# Interface substitutions in a nanobody designed against a Gordonia dehydratase

## Starting design

The starting design was a 120-residue nanobody (VHH) directed at a putative pterin-4-alpha-carbinolamine dehydratase from Gordonia. All structures and outcomes described here were computed rather than measured. Residues are numbered sequentially along each chain, not by an antibody scheme.

Target sequence: MDTSESVTEIRWRETSDGLIATFATGSMVRGLDFVTRVVAAAEAANHHPDIDFRYPEVRLTLITHDAENAVTDKDHALAREISGIAGEMTID

Starting nanobody: DVQLVESGGGLVQPGGSLRLSCAASGDTSNILIMGWYRQAPGKQRELVATIAITGTTIYADSVKGRFTISRDNAKNTVYLQMNSLRPEDTAVYYCNADKLQPDHSLKPYWGQGTLVTVSS

Predicted starting complex, target first:
């Protein structure tokens, strides 16, 4: 069964604006914890999402600007890592 | 509109201690997270420690138990106490602040960096 490691997991939508996902963090404390971990992963990968931070949720957008604003393997790799972070934190 | 100024770097022997400070100035409203990253030659910048306005801290595994981050919210200053320093801690240490913008984006600000050298 080939399911859980799909590049565009159910959570992430591929659109013309990039890979987009919304994470229901539910509180300031959980949102800041999540974003801190996301930023750390982005720095390690030298690839960064756009972050829209609101108290009940965080929306992330991944796109590769220097590939003519297209979704690339870098975007998919970081999306998988971020989904892992969300799973560890039990974020829907 | 935010300036970050680091201080406290220098040369220290293995096993020694240093305390880094970073003061934020300018429009410091809505700085939600402050922290420290480090970059050794030829490597990507890596997380060392962060502290949120809520008081929650996160540490890289490599520094847990040796480094302590703290924050004075009234002064918008973050501190990193570095104990039991090792040669592999040698790096430029960058202060970071993440500020929430009116459009809900988080915008990072970075200091100029302060060099920490751990060597005999």
């Amino acid at each position: 069964m080939d399911t859980s490691e799909s590049v565009t997991e159910i959570r992430w939508r591929e659109t013309s604006d990039g890979l987009i996902a919304t994470f229901a963090t539910g509180s300031m404390v959980r949102g800041l914890d999540f974003v801190t971990r996301v930023v750390a992963a982005a720095e390690a990968a030298n690839h960064h999402p756009d972050i829209d931070f609101r108290y009940p949720e965080v929306r992330l957008t991944l796109i590769t600007h220097d590939a003519e604003n297209a979704v690339t393997d870098k975007d998919h790799a970081l999306a998988r890592e971020i989904s892992g972070i969300a799973g560890e934190m039990t974020i829907d | 509109d935010v300036q970050l100024v680091e201080s406290g770097g220098g040369l220290v022997q293995p096993g020694g201690s240093l305390r880094l400070s970073c003061a934020a100035s300018g429009d410091t409203s809505n700085i939600l997270i402050m922290g420290w990253y480090r970059q050794a030659p030829g490597k990507q910048r890596e997380l060392v420690a962060t502290i949120a306005i809520t008081g929650t801290t996160i540490y890289a595994d490599s520094v847990k138990g040796r480094f302590t981050i703290s924050r004075d919210n009234a002064k918008n200053t973050v501190y990193l106490q570095m104990n039991s320093l090792r040669p592999e801690d040698t790096a430029v240490y960058y202060c970071n602040a993440d500020k929430l913008q009116p459009d809900h984006s988080l915008k990072p600000y970075w200091g100029q960096g302060t060099l920490v050298t751990v060597s005999s």

The nanobody lay across a helical face of the target and a neighbouring strand. In CDR1, L32 and I33 met target L32, with the binder's leucine also reaching target F53. CDR2 residues T50, A52, T54 and I58 covered target V29, L32, T36 and R37. Framework residues Y37, Q44, L47 and W110 lay against target A40, E43 and N46, and binder R45 formed a salt bridge with E43.

In CDR3, L100 touched target F53, while H104 and L106 made backbone hydrogen bonds with target F53 and I51, respectively. H104 also engaged target R54, and L106 sat against target V35, I51 and F53.

Each mutant was built on, and compared with, the best design so far, called the working design. All substitutions were in the nanobody.

## I53L

I53L yielded a looser predicted binder. The original CDR2 isoleucine only grazed target M28 and L32, and the leucine made no consistent target contact. Binder Q44 also left target N46. Because the two side chains differ in branching rather than size, a shift in the loop was possible, but these small contact changes did not clearly explain the loss. I53 was retained.

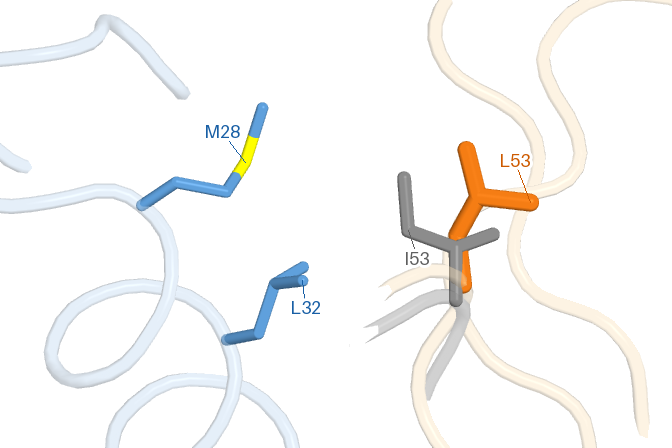
I53L beside target M28 and L32, with the old side chain in gray, the new one in orange and target residues in blue. Each close-up shows one of several predicted models, with close polar atoms joined by dashes; the description keeps to bonds found in a majority of the models.

## D103L

The predicted affinity of the D103L mutant was essentially unchanged. This CDR3 position only brushed target D52, whether it held aspartate or leucine. Removing a negative charge near another might have been expected to help, but the side chain was probably too peripheral to matter. The substitution was not carried forward.

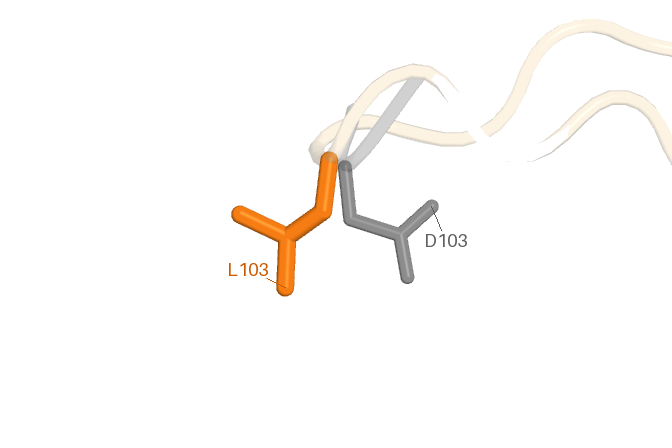
D103L, with no target residue close enough to be drawn.

## Q101M/H104G

With Q101M/H104G in CDR3, predicted affinity fell sharply, and the complex could not be modelled with confidence. Q101 had made no stable target contact, whereas H104 had paired with the backbone of target F53 and both hydrogen-bonded to and rested against R54. Glycine removes the side chain and makes a loop more flexible, so H104G was the likelier cause, although neither substitution was tested alone. Both were discarded.

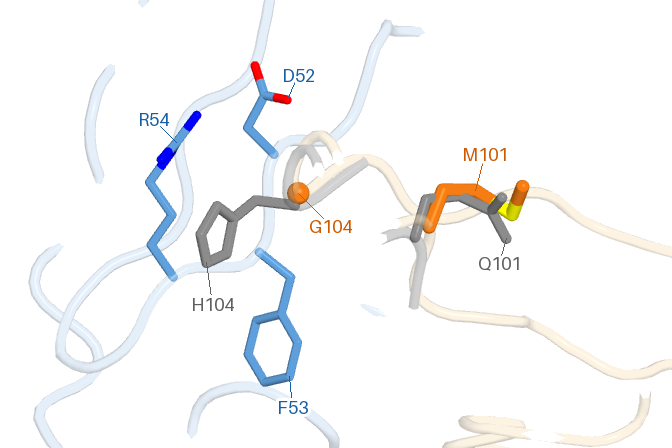
H104G and Q101M, shown with target D52, F53 and R54.

## P108L

P108L raised predicted binding. The CDR3 proline had made no lasting contact, but the leucine reached V39 on the target helix. The gain probably came from covering this nonpolar side chain with a longer aliphatic one. Binder Q44 again lost its contact with target N46, suggesting that this contact was dispensable. The mutant became the working design.

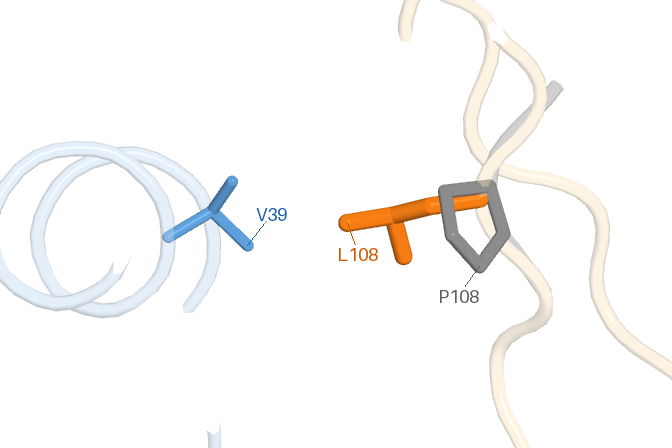
P108L beside target V39.

## L32A

Introduced into the working design, L32A preserved predicted binding. The CDR1 leucine had contacted target L32 and F53, while alanine reached only L32. Binder L106 also lost its contact with target F53. A large hydrophobic side chain thus appeared unnecessary at binder position 32, but shortening it brought no advantage, and leucine was kept.

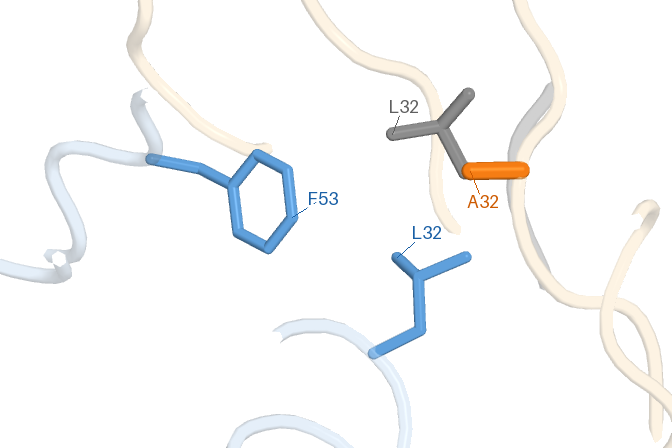
Binder L32A with target L32 and F53.

## L106S

L106S was predicted to be much worse than the working design, and no reliable binding arrangement emerged. In CDR3, L106 had nestled among target V35, I51 and F53 while its backbone bonded to I51. Serine can in principle make the same backbone bond, but its small polar side chain probably could not fill this hydrophobic site. The mutant was dropped.

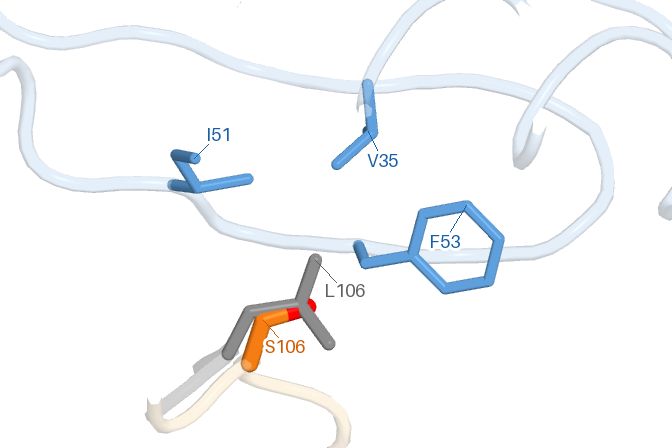
L106S overlaid on the working design's pose, with target V35, I51 and F53.

## L106A

L106A likewise yielded a far looser predicted binder whose placement was uncertain. Alanine is nonpolar, so the polarity of serine could not be the whole explanation for the previous result. A methyl group was presumably too short to replace leucine's packing against target V35, I51 and F53. L106 stayed in place.

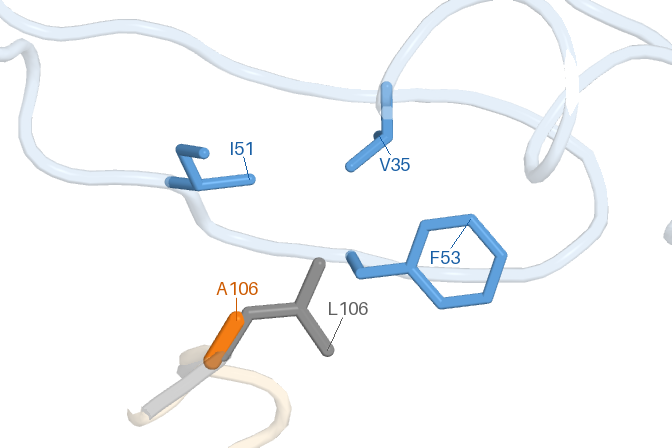
L106A overlaid on the working design's pose, with target V35, I51 and F53.

## T50S/T54Y

The predicted affinity of the T50S/T54Y mutant decreased greatly, and its docking could not be established. These CDR2 threonines had rested on the target helix, T50 against T36 and T54 against V29. Serine removed a methyl group from the first contact, while tyrosine added a bulky ring that may have crowded the second. Their effects could not be separated, and neither was kept.

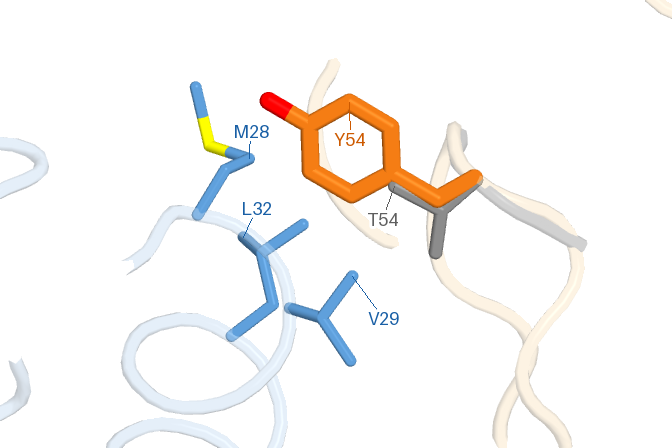
T54Y overlaid on the working design's pose, with target M28, V29 and L32.

## T50L

With T50L alone, predicted affinity declined. Leucine extended the contact at this position from target T36 to V39 and A40. Binder I33 gained target T36, I58 gained target A40 but lost D33, and H104 added a hydrogen bond to the backbone of target F53. However, binder R45 lost its salt bridge with target E43, and Q44 left target A44.

The larger side chain may have shifted the nanobody along the helix at a cost exceeding the value of the new contacts. Threonine was retained.

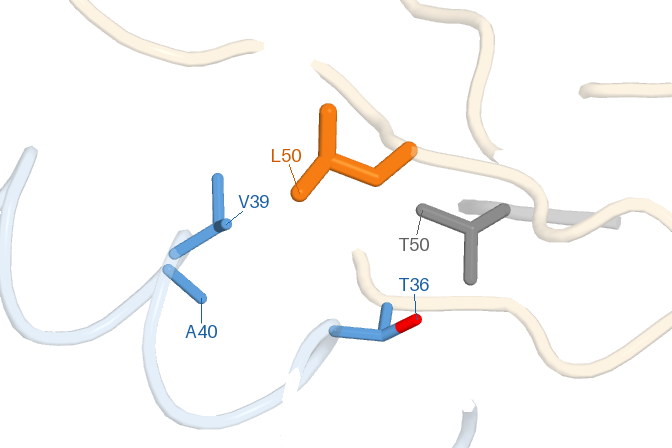
T50L with target T36, V39 and A40.

## I53M

Predicted binding held level with I53M. Isoleucine and methionine both made only glancing contact with target L32, so the longer, more flexible side chain found no additional surface. Together with I53L, this suggested that the position offered little to gain from exchanging one hydrophobic residue for another. The working design was unchanged.

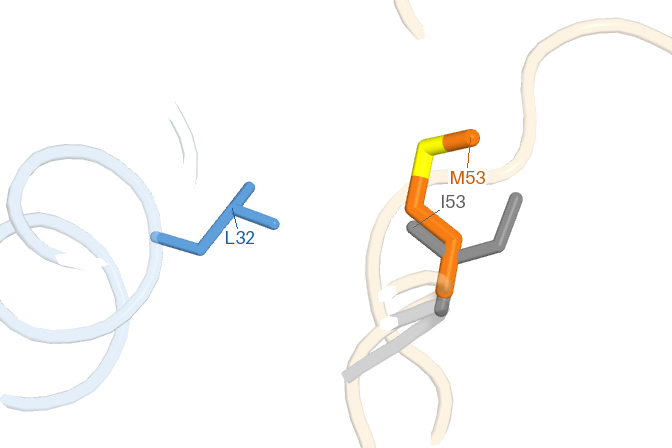
I53M near target L32.

## I33V

I33V tightened predicted binding. Valine kept the CDR1 contact with target L32, and no contacts were gained or lost elsewhere. Trimming one carbon while preserving the β-branch may have allowed a more comfortable fit against the helix, although the contacts themselves did not account for the improvement. V33 joined L108 in the working design.

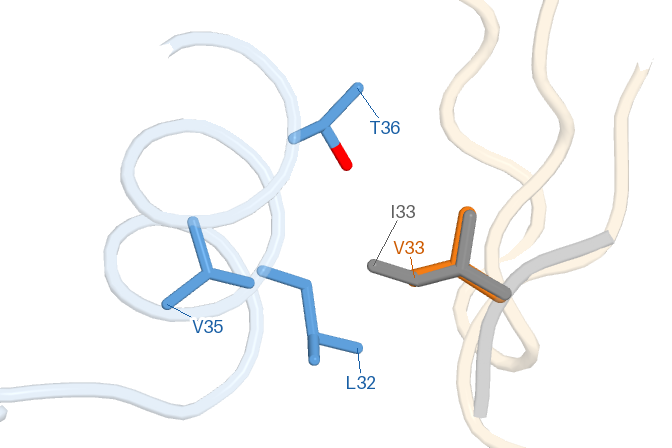
I33V with target L32, V35 and T36.

## L32A in the V33 background

L32A, retested next to V33, made no appreciable difference to predicted affinity. As before, alanine still touched target L32, while both it and binder L106 lost contact with target F53. The repeat supported the view that binder position 32 tolerated a smaller side chain. Alanine was again not adopted.

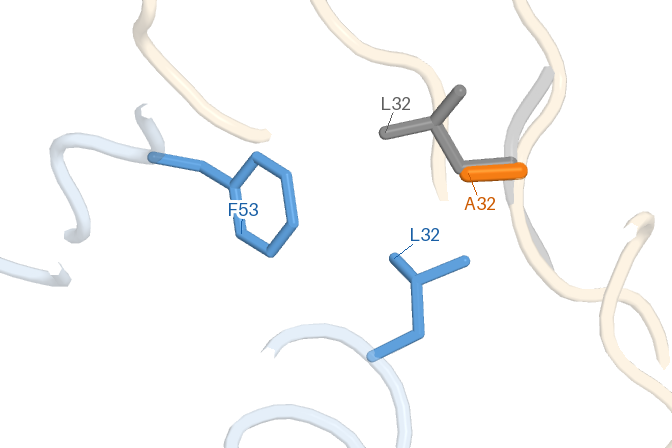
Binder L32A in the V33 background, with target L32 and F53.

## L32K/D98I

L32K/D98I yielded a tighter predicted binder. In CDR1, lysine kept the contact with target L32, presumably through its aliphatic stem, but did not reach F53. In CDR3, D98 had only skimmed target V39, whereas isoleucine packed against it. Binder Y37 gained a hydrogen bond to the backbone of target A40, and R45 ceased to pack against target E43.

Replacing a carboxylate beside V39 with a hydrophobic group was a plausible source of the gain, consistent with P108L, but a contribution from lysine could not be excluded. Both substitutions entered the working design.

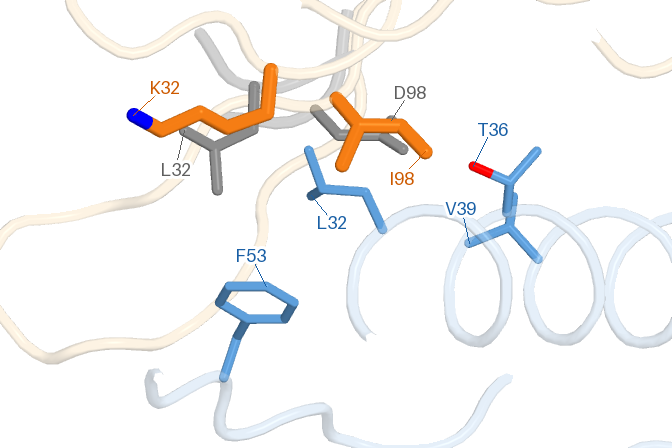
L32K/D98I with target L32, T36, V39 and F53.

## V33Y/H104W

The V33Y/H104W mutant lost much of its predicted affinity and gave no dependable model of the complex. V33 had sat against target L32, and H104 had hydrogen-bonded to target F53 and R54. Tyrosine may have been too large for the space against the helix, and tryptophan may have disturbed pairing with the strand. Either or both could have been responsible, and the pair was rejected.

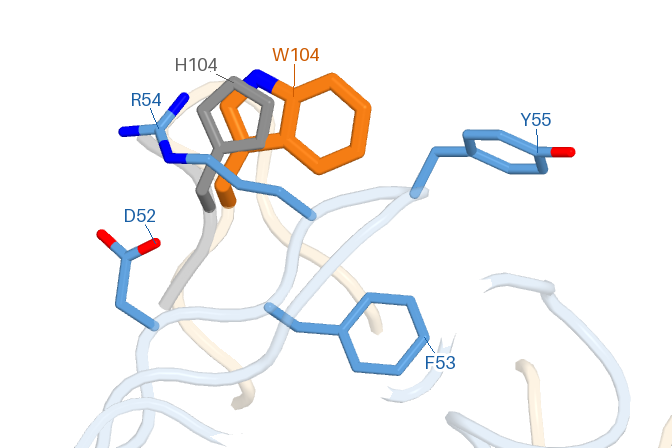
H104W overlaid on the working design's pose, with target D52, F53, R54 and Y55.

## T50V/H104T

With T50V/H104T, predicted affinity decreased. Valine, close to threonine in shape but lacking its hydroxyl, remained against target T36. T104 kept the backbone pairing with target F53 and the contacts with R54, and added a hydrogen bond to D52. It lacked histidine's additional bond to the F53 backbone, however, and binder Y37 lost its bond to target A40.

The new polar contact may not have offset these losses, though the decline could not be assigned to either substitution. T50 and H104 were kept.

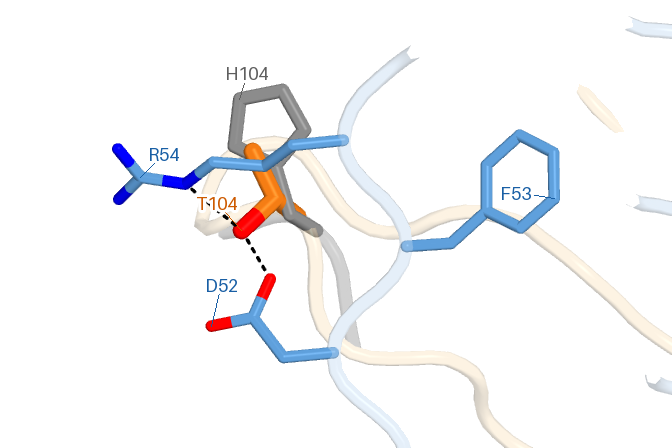
H104T with target D52, F53 and R54.

## L106Y

Predicted binding dropped steeply with L106Y. Tyrosine still contacted target V35 and F53, but both the packing against I51 and the backbone hydrogen bond to it were lost. The rigid ring probably could not sit as leucine did and displaced this part of CDR3 from the strand. The substitution was discarded.

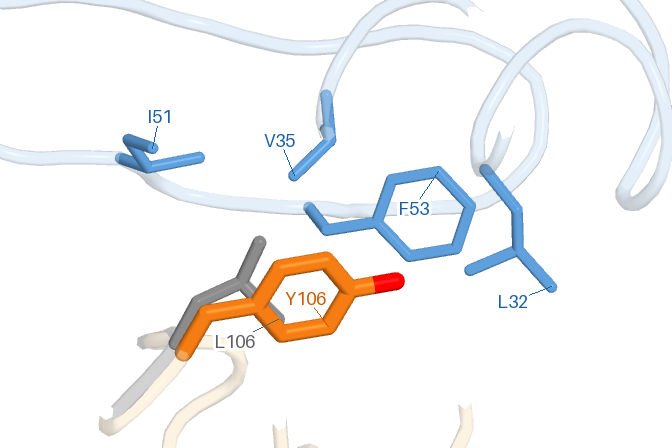
L106Y with target L32, V35, I51 and F53.

## K32E/L108I

K32E/L108I weakened predicted binding. Glutamate still touched target L32 and isoleucine still touched target V39, so the contact pattern offered no explanation. Reversing the charge may have been unfavourable against this acidic target, or the β-branched isoleucine may have fitted V39 less well. The two possibilities were not distinguished, and K32 and L108 were retained.

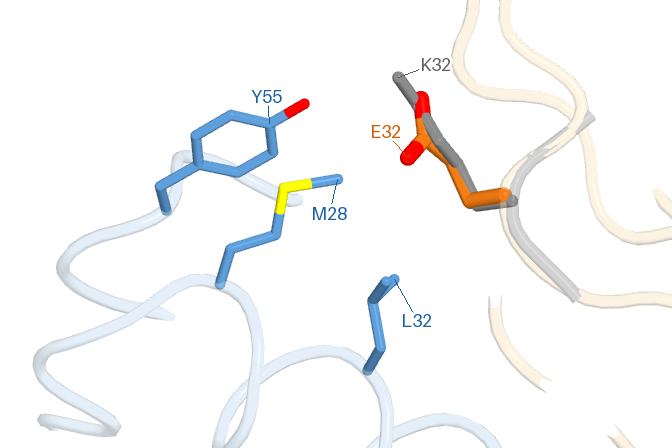
K32E with target M28, L32 and Y55.

## L106W

L106W was predicted to be substantially worse than the working design. Tryptophan contacted target V35, I51 and F53 and additionally reached L32, yet the backbone hydrogen bond to I51 disappeared. As with tyrosine, the bulky ring probably held the main chain away from the strand, and broader hydrophobic contact did not compensate. Leucine was kept.

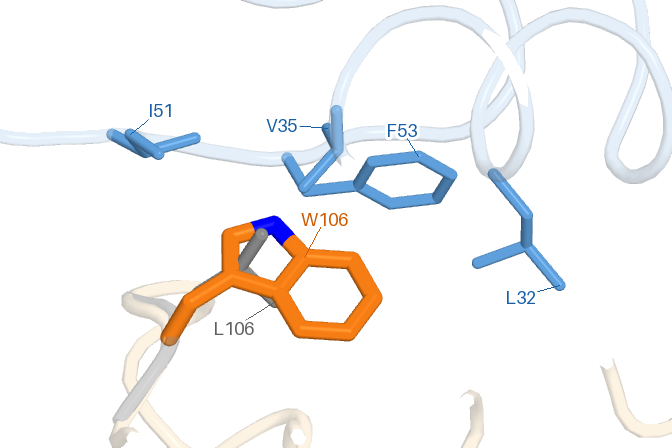
L106W with target L32, V35, I51 and F53.

## Final design

The best design overall carried L32K/I33V/D98I/P108L. It was predicted to bind far better than the starting nanobody, and its interface was modelled with confidence.

Final nanobody: DVQLVESGGGLVQPGGSLRLSCAASGDTSNIKVMGWYRQAPGKQRELVATIAITGTTIYADSVKGRFTISRDNAKNTVYLQMNSLRPEDTAVYYCNAIKLQPDHSLKLYWGQGTLVTVSS

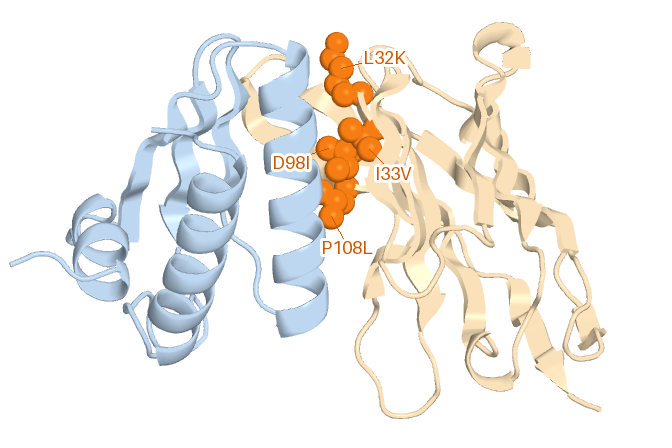
The final complex, with the target in pale blue, the nanobody in pale orange and side chains that differ from the start as orange spheres.

## What the target favoured in a binder

The predictions favoured a CDR3 paired with the target strand through backbone hydrogen bonds at I51 and F53. Binder position 106 called for a medium-sized aliphatic side chain, leucine, among target V35, I51 and F53. Both the small and the aromatic replacements were heavily penalised. Histidine remained the preferred residue at binder position 104, beside target F53 and R54, although its replacements were tested only in double mutants.

On the helix, the predictions favoured covering target V39 with aliphatic side chains, supplied by binder L108 and I98, with direct evidence only for L108. Compact residues suited the nearby surface: valine at binder position 33 against target L32, and threonine at position 50 against target T36. Binder position 32 tolerated alanine and, alongside D98I, lysine, while changes at positions 53 and 103 brought no gain.

The predictions argued against enlarging binder position 50 and, less certainly, against aromatic residues at 33, 54 and 104 or glutamate at 32. Added contacts were not favoured when they came at the expense of the backbone pairing with the target strand.